The starting design is an 88-residue minibinder that lies across helices and a strand edge of its target, an SCP-like extracellular protein from Terriglobia.

Target sequence: MRRGLAAALLMMLSAAGARPAGELSALARDMLAAHNAVRKNVGLRPLTWSDKLATFAQSWADTLLKRGQFSHRPNSGYGENLFELQGGSATPDDVVHDWASESLDYDYPSNRCRSVCGHYTQIVWRGTVEVGCAVARGGGREVWVCEYSPPGNIVGQKPY

Starting binder sequence: MIPSKSEKLIEKILKSGFKNKSNFEEAEEIVEKSLENMSIEELEDAEARVKRMLKKIPEYSTSLEAMRKRFKLRLLLRVIRKELEKRR

Computed backbone of the complex, before any changes:
Amino acid sequence: MRRGLAAALLMMLSAAGARPAGELSALARDMLAAHNAVRKNVGLRPLTWSDKLATFAQSWADTLLKRGQFSHRPNSGYGENLFELQGGSATPDDVVHDWASESLDYDYPSNRCRSVCGHYTQIVWRGTVEVGCAVARGGGREVWVCEYSPPGNIVGQKPY
Amino acid sequence: MIPSKSEKLIEKILKSGFKNKSNFEEAEEIVEKSLENMSIEELEDAEARVKRMLKKIPEYSTSLEAMRKRFKLRLLLRVIRKELEKRR
Repeated sequence: MRRGLAAALLMMLSAAGARPAGELSALARDMLAAHNAVRKNVGLRPLTWSDKLATFAQSWADTLLKRGQFSHRPNSGYGENLFELQGGSATPDDVVHDWASESLDYDYPSNRCRSVCGHYTQIVWRGTVEVGCAVARGGGREVWVCEYSPPGNIVGQKPY
Repeated sequence: MIPSKSEKLIEKILKSGFKNKSNFEEAEEIVEKSLENMSIEELEDAEARVKRMLKKIPEYSTSLEAMRKRFKLRLLLRVIRKELEKRR
């Protein structure tokens, strides 16, 4: 009777590779999918999820909620999108849809914006490869934060 | 008092559901078809009304209702402007 010793070579997936959807929380999966649907519309590679960026985002969301503030994290070195809601509960699709709707005010040929477009242009920033997001909830308020690496929205550059 | 065509257009768009939250092409086509029977003057009136309504919606502090209304008014404004540009 031949019994072969099969040494299974376990292939370690790097943090830079695609993470299987089943390993992500529902928040992470749905935020990532919503971002990547928007990026697909303009022919960009999908983002990957970063637990490091998500932890960073959670820390800021908690701070903004606790302090009753709504402002960008200072000196982080990451791109950042913020969303807040008073009353009710947002889904990841609601949040990303609101950010992406800024494309309606964005003129790609001239790289000009009629109003506010920085949330959209960060989502579709070609040079960005990772995203991590979080939400903090309390007192009928929600604060959503996404962090992006490398950061987008470099002045004078088109997002893609 | 009978609502103008501009007022009827805006009410129709605000009552519409748009399913695709990441690609707005289908939503734009729906709005484009709603403009087919409107004159340049009616479209200009609609543009002015939509601009005034958008100024009343906060850009950052929002409820889900305000957020959805802002999207629909932005969409309508974009398509009106494209149509006027074609006709002028």

The binder's loop from K21 to F24 reaches target A37, V38, N41 and H97. Its fourth helix runs from target F83 and L85 to L104, with binder R70 and R74 pairing with target D98 and D105.

All structures and outcomes here are model predictions, not experimental results. Each variant is compared with the template, the best design so far.

## Variant 1: S61G, R78H

S61G with R78H is predicted to strengthen binding and becomes the template. Binder H78 preserves the arginine's packing and backbone hydrogen bond with target L104, while loop residue G61 only grazes the target strand. The contacts do not explain the gain.

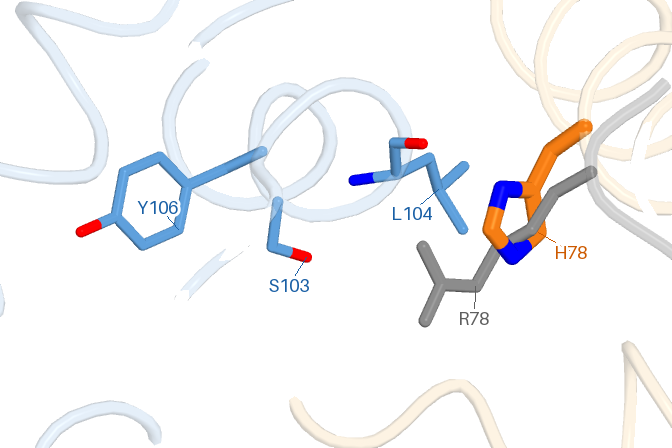
R78H near target S103, L104 and Y106, with the old side chain gray, the new one orange and target residues blue. These views use one predicted model apiece and draw its polar contacts as dashes; the text counts only contacts that most of the models share.

## Variant 2: F71L

F71L comes out behind in the prediction. In the fourth helix, the phenylalanine spans target H97, S101 and L104, whereas leucine reaches only H97. This patch probably needs the ring's breadth.

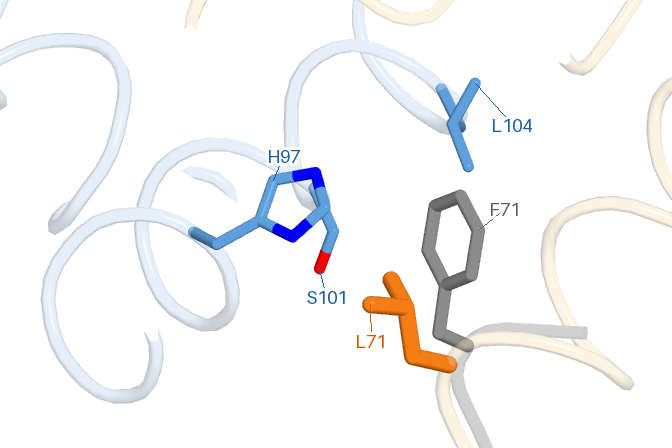
F71L with target H97, S101 and L104.

## Variant 3: N23L, L64V

Together, N23L and L64V are predicted to be very damaging. Binder residue 23 leaves target N41 for H97, and binder K21 loses H97 and its salt bridge to target D94. V64 trades D94 for target G87 to S89. Either rearrangement could be responsible.

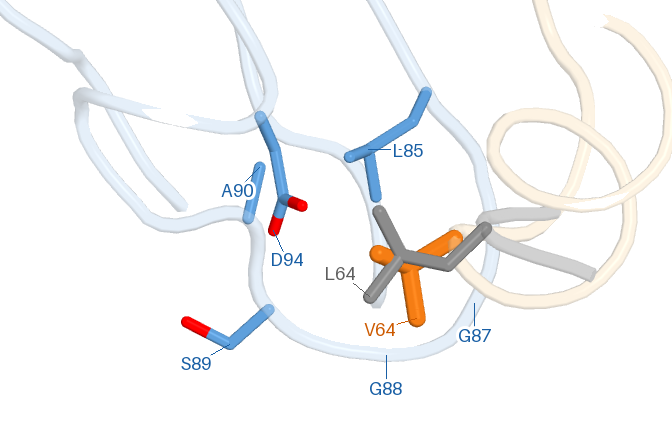
L64V with target L85, G87 to A90, and D94.

## Variant 4: E59M, R68E

The variant carrying E59M and R68E is predicted to bind more weakly. Binder M59 gains packing against target V116, but R68E removes a salt bridge to target D94. Placing an acid near that aspartate plausibly outweighs the new contact.

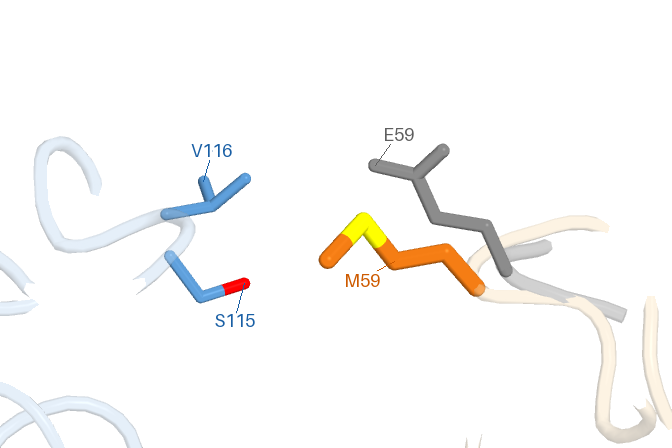
E59M beside target S115 and V116.

## Variant 5: F24L, E28Y

F24L plus E28Y falls far behind in the prediction. Binder F24 covers target H97, A100, S101 and L104, but leucine retains only L104. Y28, in the second helix, finds no lasting partner. Lost aromatic packing is a likely contributor.

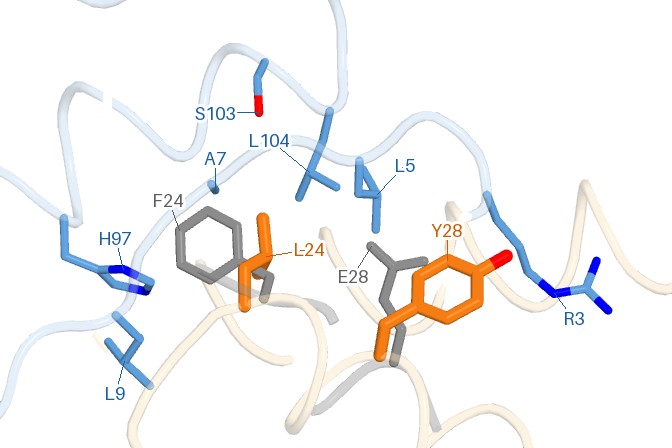
F24L and E28Y, with the old binder overlaid on the new pose, and target residues including H97, S103 and L104.

## Variant 6: K21E, T62D

K21E and T62D are predicted to diminish binding. Binder E21 loses the lysine's salt bridge to target D94 and most of its contact with H97. D62 keeps the backbone hydrogen bond to target Q86. Added negative charge may suit this acidic surface poorly.

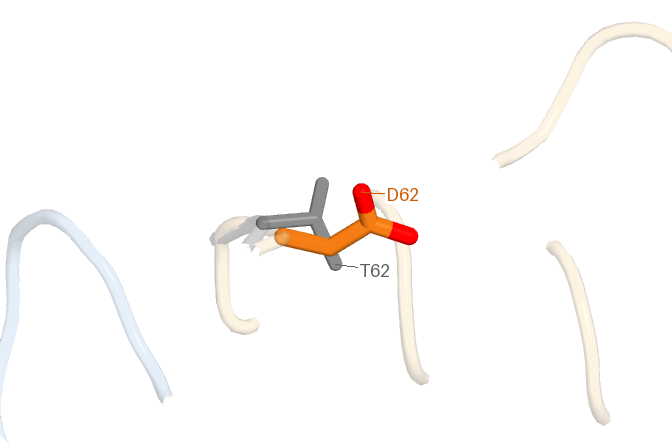
T62D, with no target residue close enough to draw.

## Variant 7: T62I

T62I is predicted to be advantageous and joins the template. The backbone hydrogen bond to target Q86 persists, and no new contact accounts for the gain. Isoleucine favors extended backbones, so it may steady this loop against the target strand.

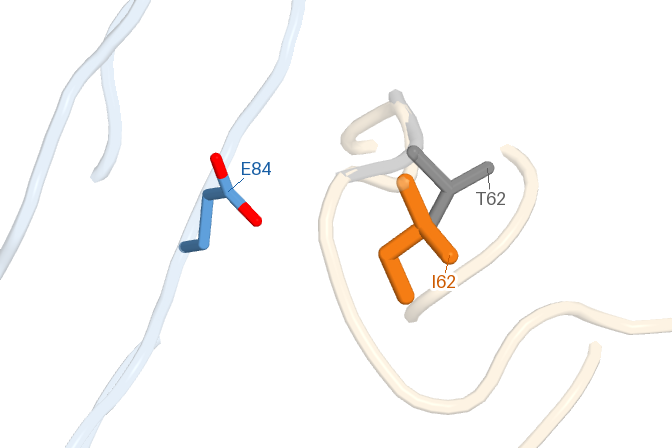
T62I near target E84.

## Variant 8: N23Y, E59V, S63L, R81E

Combining N23Y, E59V, S63L and R81E is predicted to weaken binding greatly. The pose shifts, and binder residue 23 moves from target N41 to H97 and A100, while binder K21 loses its hold. E81 gives up the arginine's contact with target R114, and V59 and L63 contribute little contact. The blame cannot be divided.

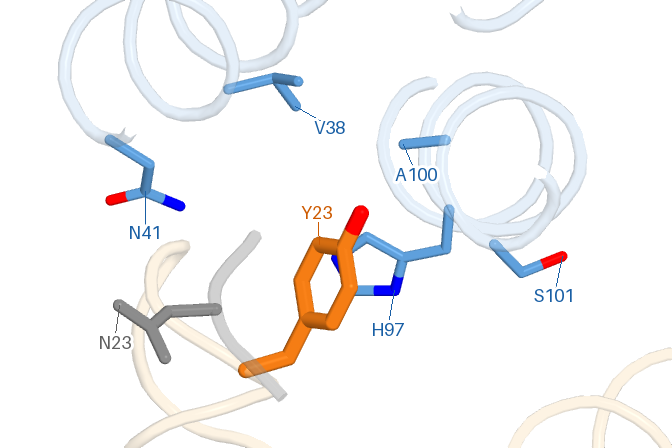
N23Y amid target V38, N41, H97, A100 and S101.

## Variant 9: K21R, M67Q

With K21R and M67Q, the design is predicted to bind much more weakly. Binder R21 stays positive but loses the salt bridge to target D94. Q67 keeps target F83 and hydrogen-bonds to the E84 backbone, yet gives up the methionine's packing on D94 and D98. A polar amide may fit poorly here.

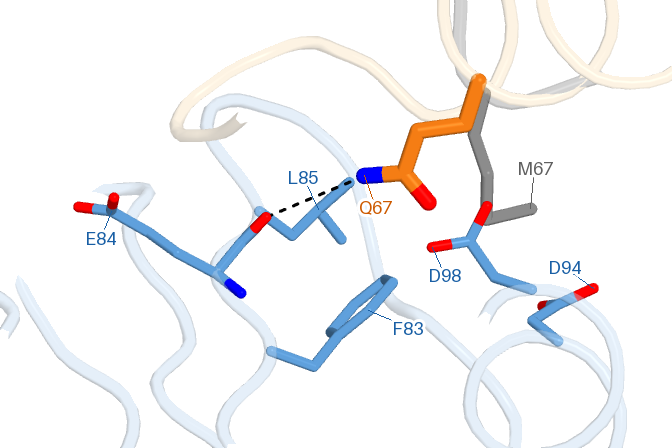
M67Q with target F83, E84, L85, D94 and D98.

## Variant 10: K21M, I62S, F71L, H78F

K21M, I62S, F71L and H78F together come out far behind in the prediction. Binder M21 cannot form the salt bridge to target D94, L71 loses nearly all the ring's packing, and F78 lacks the hydrogen bond to target L104. S62 keeps its backbone bond but replaces the favorable isoleucine. Several losses probably add up.

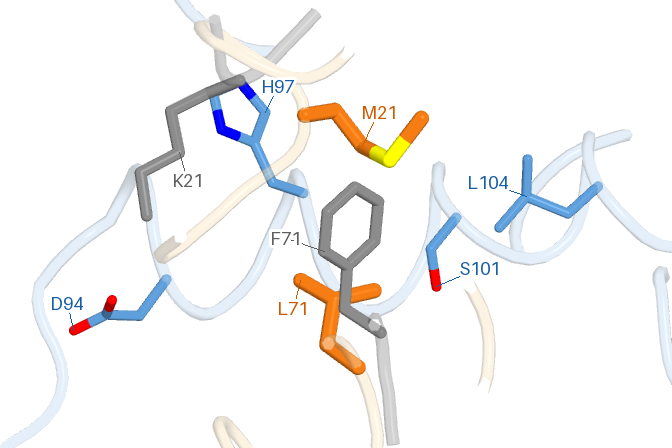
K21M and F71L with target D94, H97, S101 and L104.

## Variant 11: N23K

N23K is predicted to weaken binding. The asparagine rests against target N41, while the lysine has no stable contact, and neighboring binder K21 and S22 lose contacts too. As with leucine and tyrosine, a larger residue here seems to unsettle the loop.

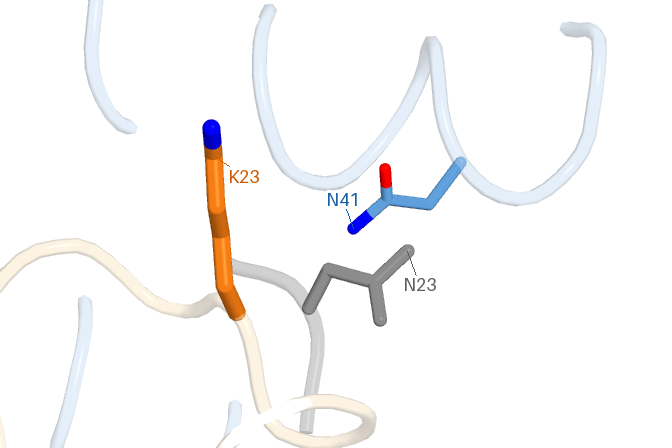
N23K beside target N41.

## Variant 12: F24L, S63T

Pairing F24L with S63T is predicted to be damaging. Binder L24 again holds only target L104, and binder S22 loses target A37, V38 and N41. T63, like the serine, merely brushes the strand, which points to the missing ring as the likelier cause.

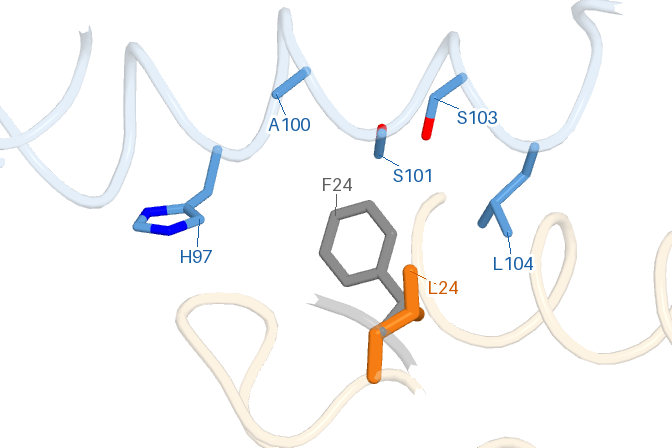
F24L with target H97, A100, S101, S103 and L104.

## Variant 13: S22Q, R70Y

S22Q with R70Y comes out behind in the prediction. Binder Q22 extends beyond the serine's contacts to target A34, D93, V96 and H97. However, Y70 forfeits the salt bridge to target D98, and binder K21 loses its own to D94. These losses may mask a benefit at position 22.

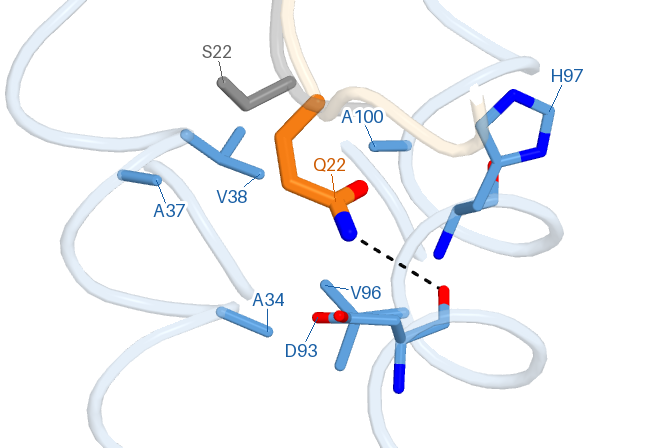
S22Q among target A34, A37, V38, D93, V96, H97 and A100.

## Variant 14: R81V

R81V is predicted to be tolerated, with no clear change, so the template stands. The arginine packs against target R114 despite their like charges, while valine hardly reaches it. Lost packing and relieved repulsion may cancel.

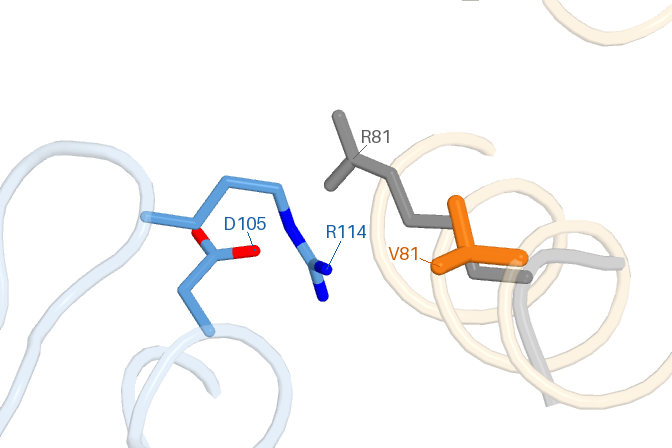
R81V near target D105 and R114.

## Variant 15: S22F, E25D, Y60A, M67V

S22F, E25D, Y60A and M67V are together predicted to boost binding, and all enter the template. Binder F22 keeps the serine's contacts and adds target A34, D93, V96 and H97, a largely nonpolar pocket suited to a ring. V67 retains target F83 and D98, A60 still meets target F70, and D25 makes no steady contact.

Binder R74 gains a salt bridge to target D98, while binder K21 loses its bridge to D94. Filling the pocket is a plausible cause, though no substitution is isolated.

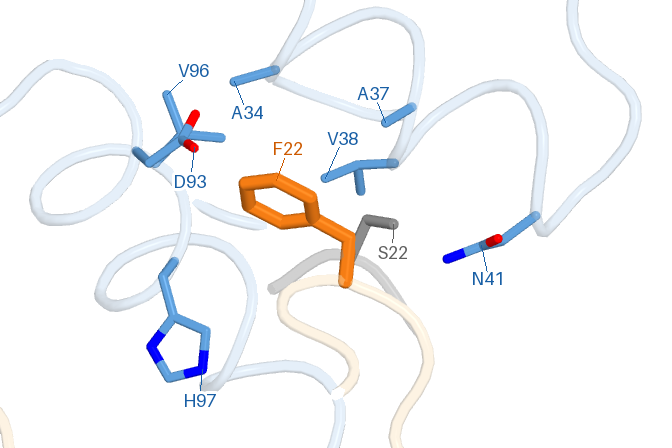
S22F among target A34, A37, V38, N41, D93, V96 and H97.

## Variant 16: K56A

K56A leaves predicted binding essentially unchanged and is not kept. Neither side chain at this position in the third helix engages the target.

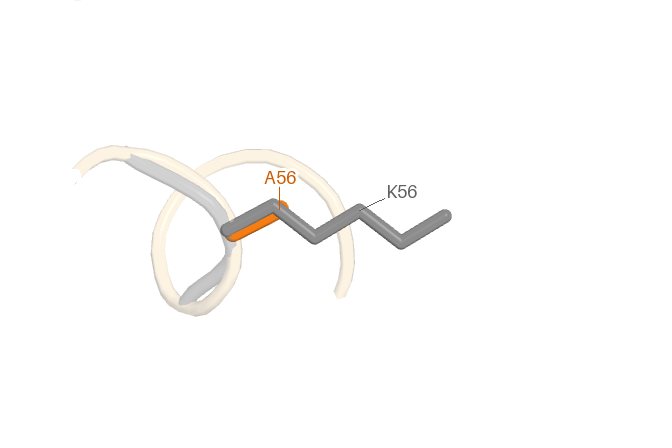
K56A, with no target residue near enough to show.

## Variant 17: K21S, N23S

K21S with N23S comes out level in the prediction, and the template stays. Binder S21 gains a backbone hydrogen bond with target H97, and S23, like the asparagine, only skims target N41. With F22 present, the loop appears to depend little on these side chains.

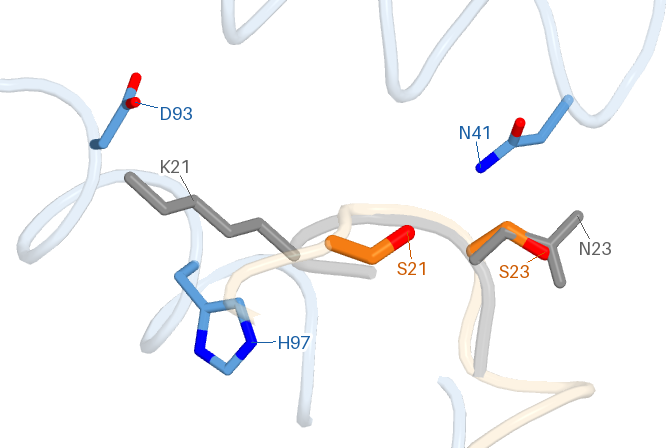
K21S and N23S with target N41, D93 and H97.

## Variant 18: E42D

E42D is predicted to be neutral and is not adopted. It shortens an acidic side chain in the third helix that has no steady target contact before or after.

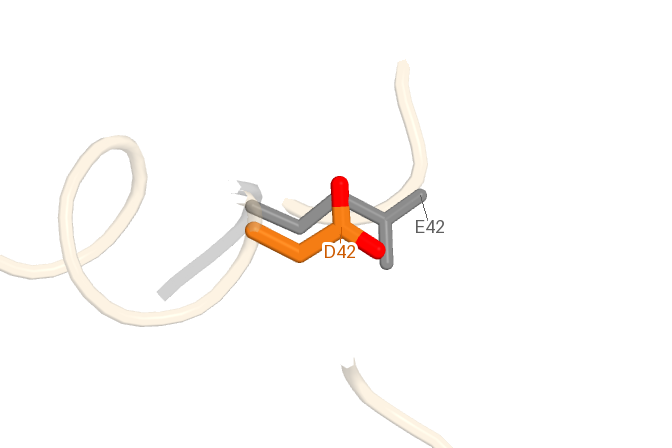
E42D, with no target residue within drawing range.

## The best design and what the target favors

Variant 15 is the best overall, predicted to bind far more tightly than the start, with a confidently modelled interface. It carries S22F, E25D, Y60A, S61G, T62I, M67V and R78H.

Final binder sequence: MIPSKSEKLIEKILKSGFKNKFNFDEAEEIVEKSLENMSIEELEDAEARVKRMLKKIPEAGISLEAVRKRFKLRLLLHVIRKELEKRR

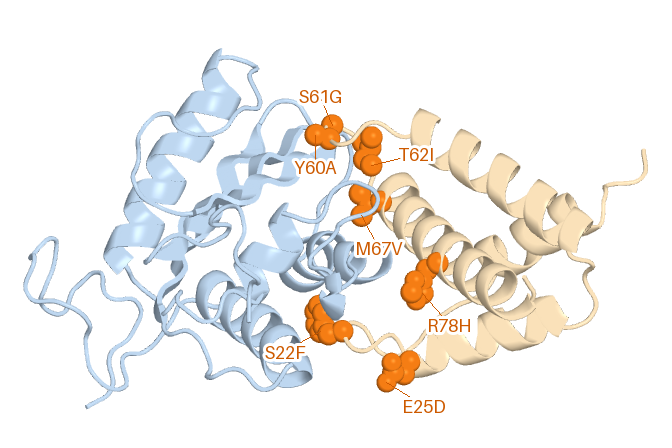
The final complex, with the target pale blue, the binder pale orange and side chains that differ from the start as orange spheres.

The predictions favor aromatic rings at binder positions 24 and 71, over the target surface around S101 and L104. They also appear to favor one at 22, in the pocket lined by target A34, A37, V38 and V96. Along the target strand, the best design uses backbone hydrogen bonds from binder 61 and 62, with isoleucine preferred at 62, and nonpolar side chains at 64 and 67.

Binder arginines 68, 70 and 74 complement target D94 and D98, and position 78 supplies a hydrogen bond to the target L104 backbone. The predictions argue against leucine at binder 24 or 71, larger residues at 23 and, less directly, losing the arginines at 68 or 70. Binder positions 42, 56 and 81 accept the substitutions tried on their own.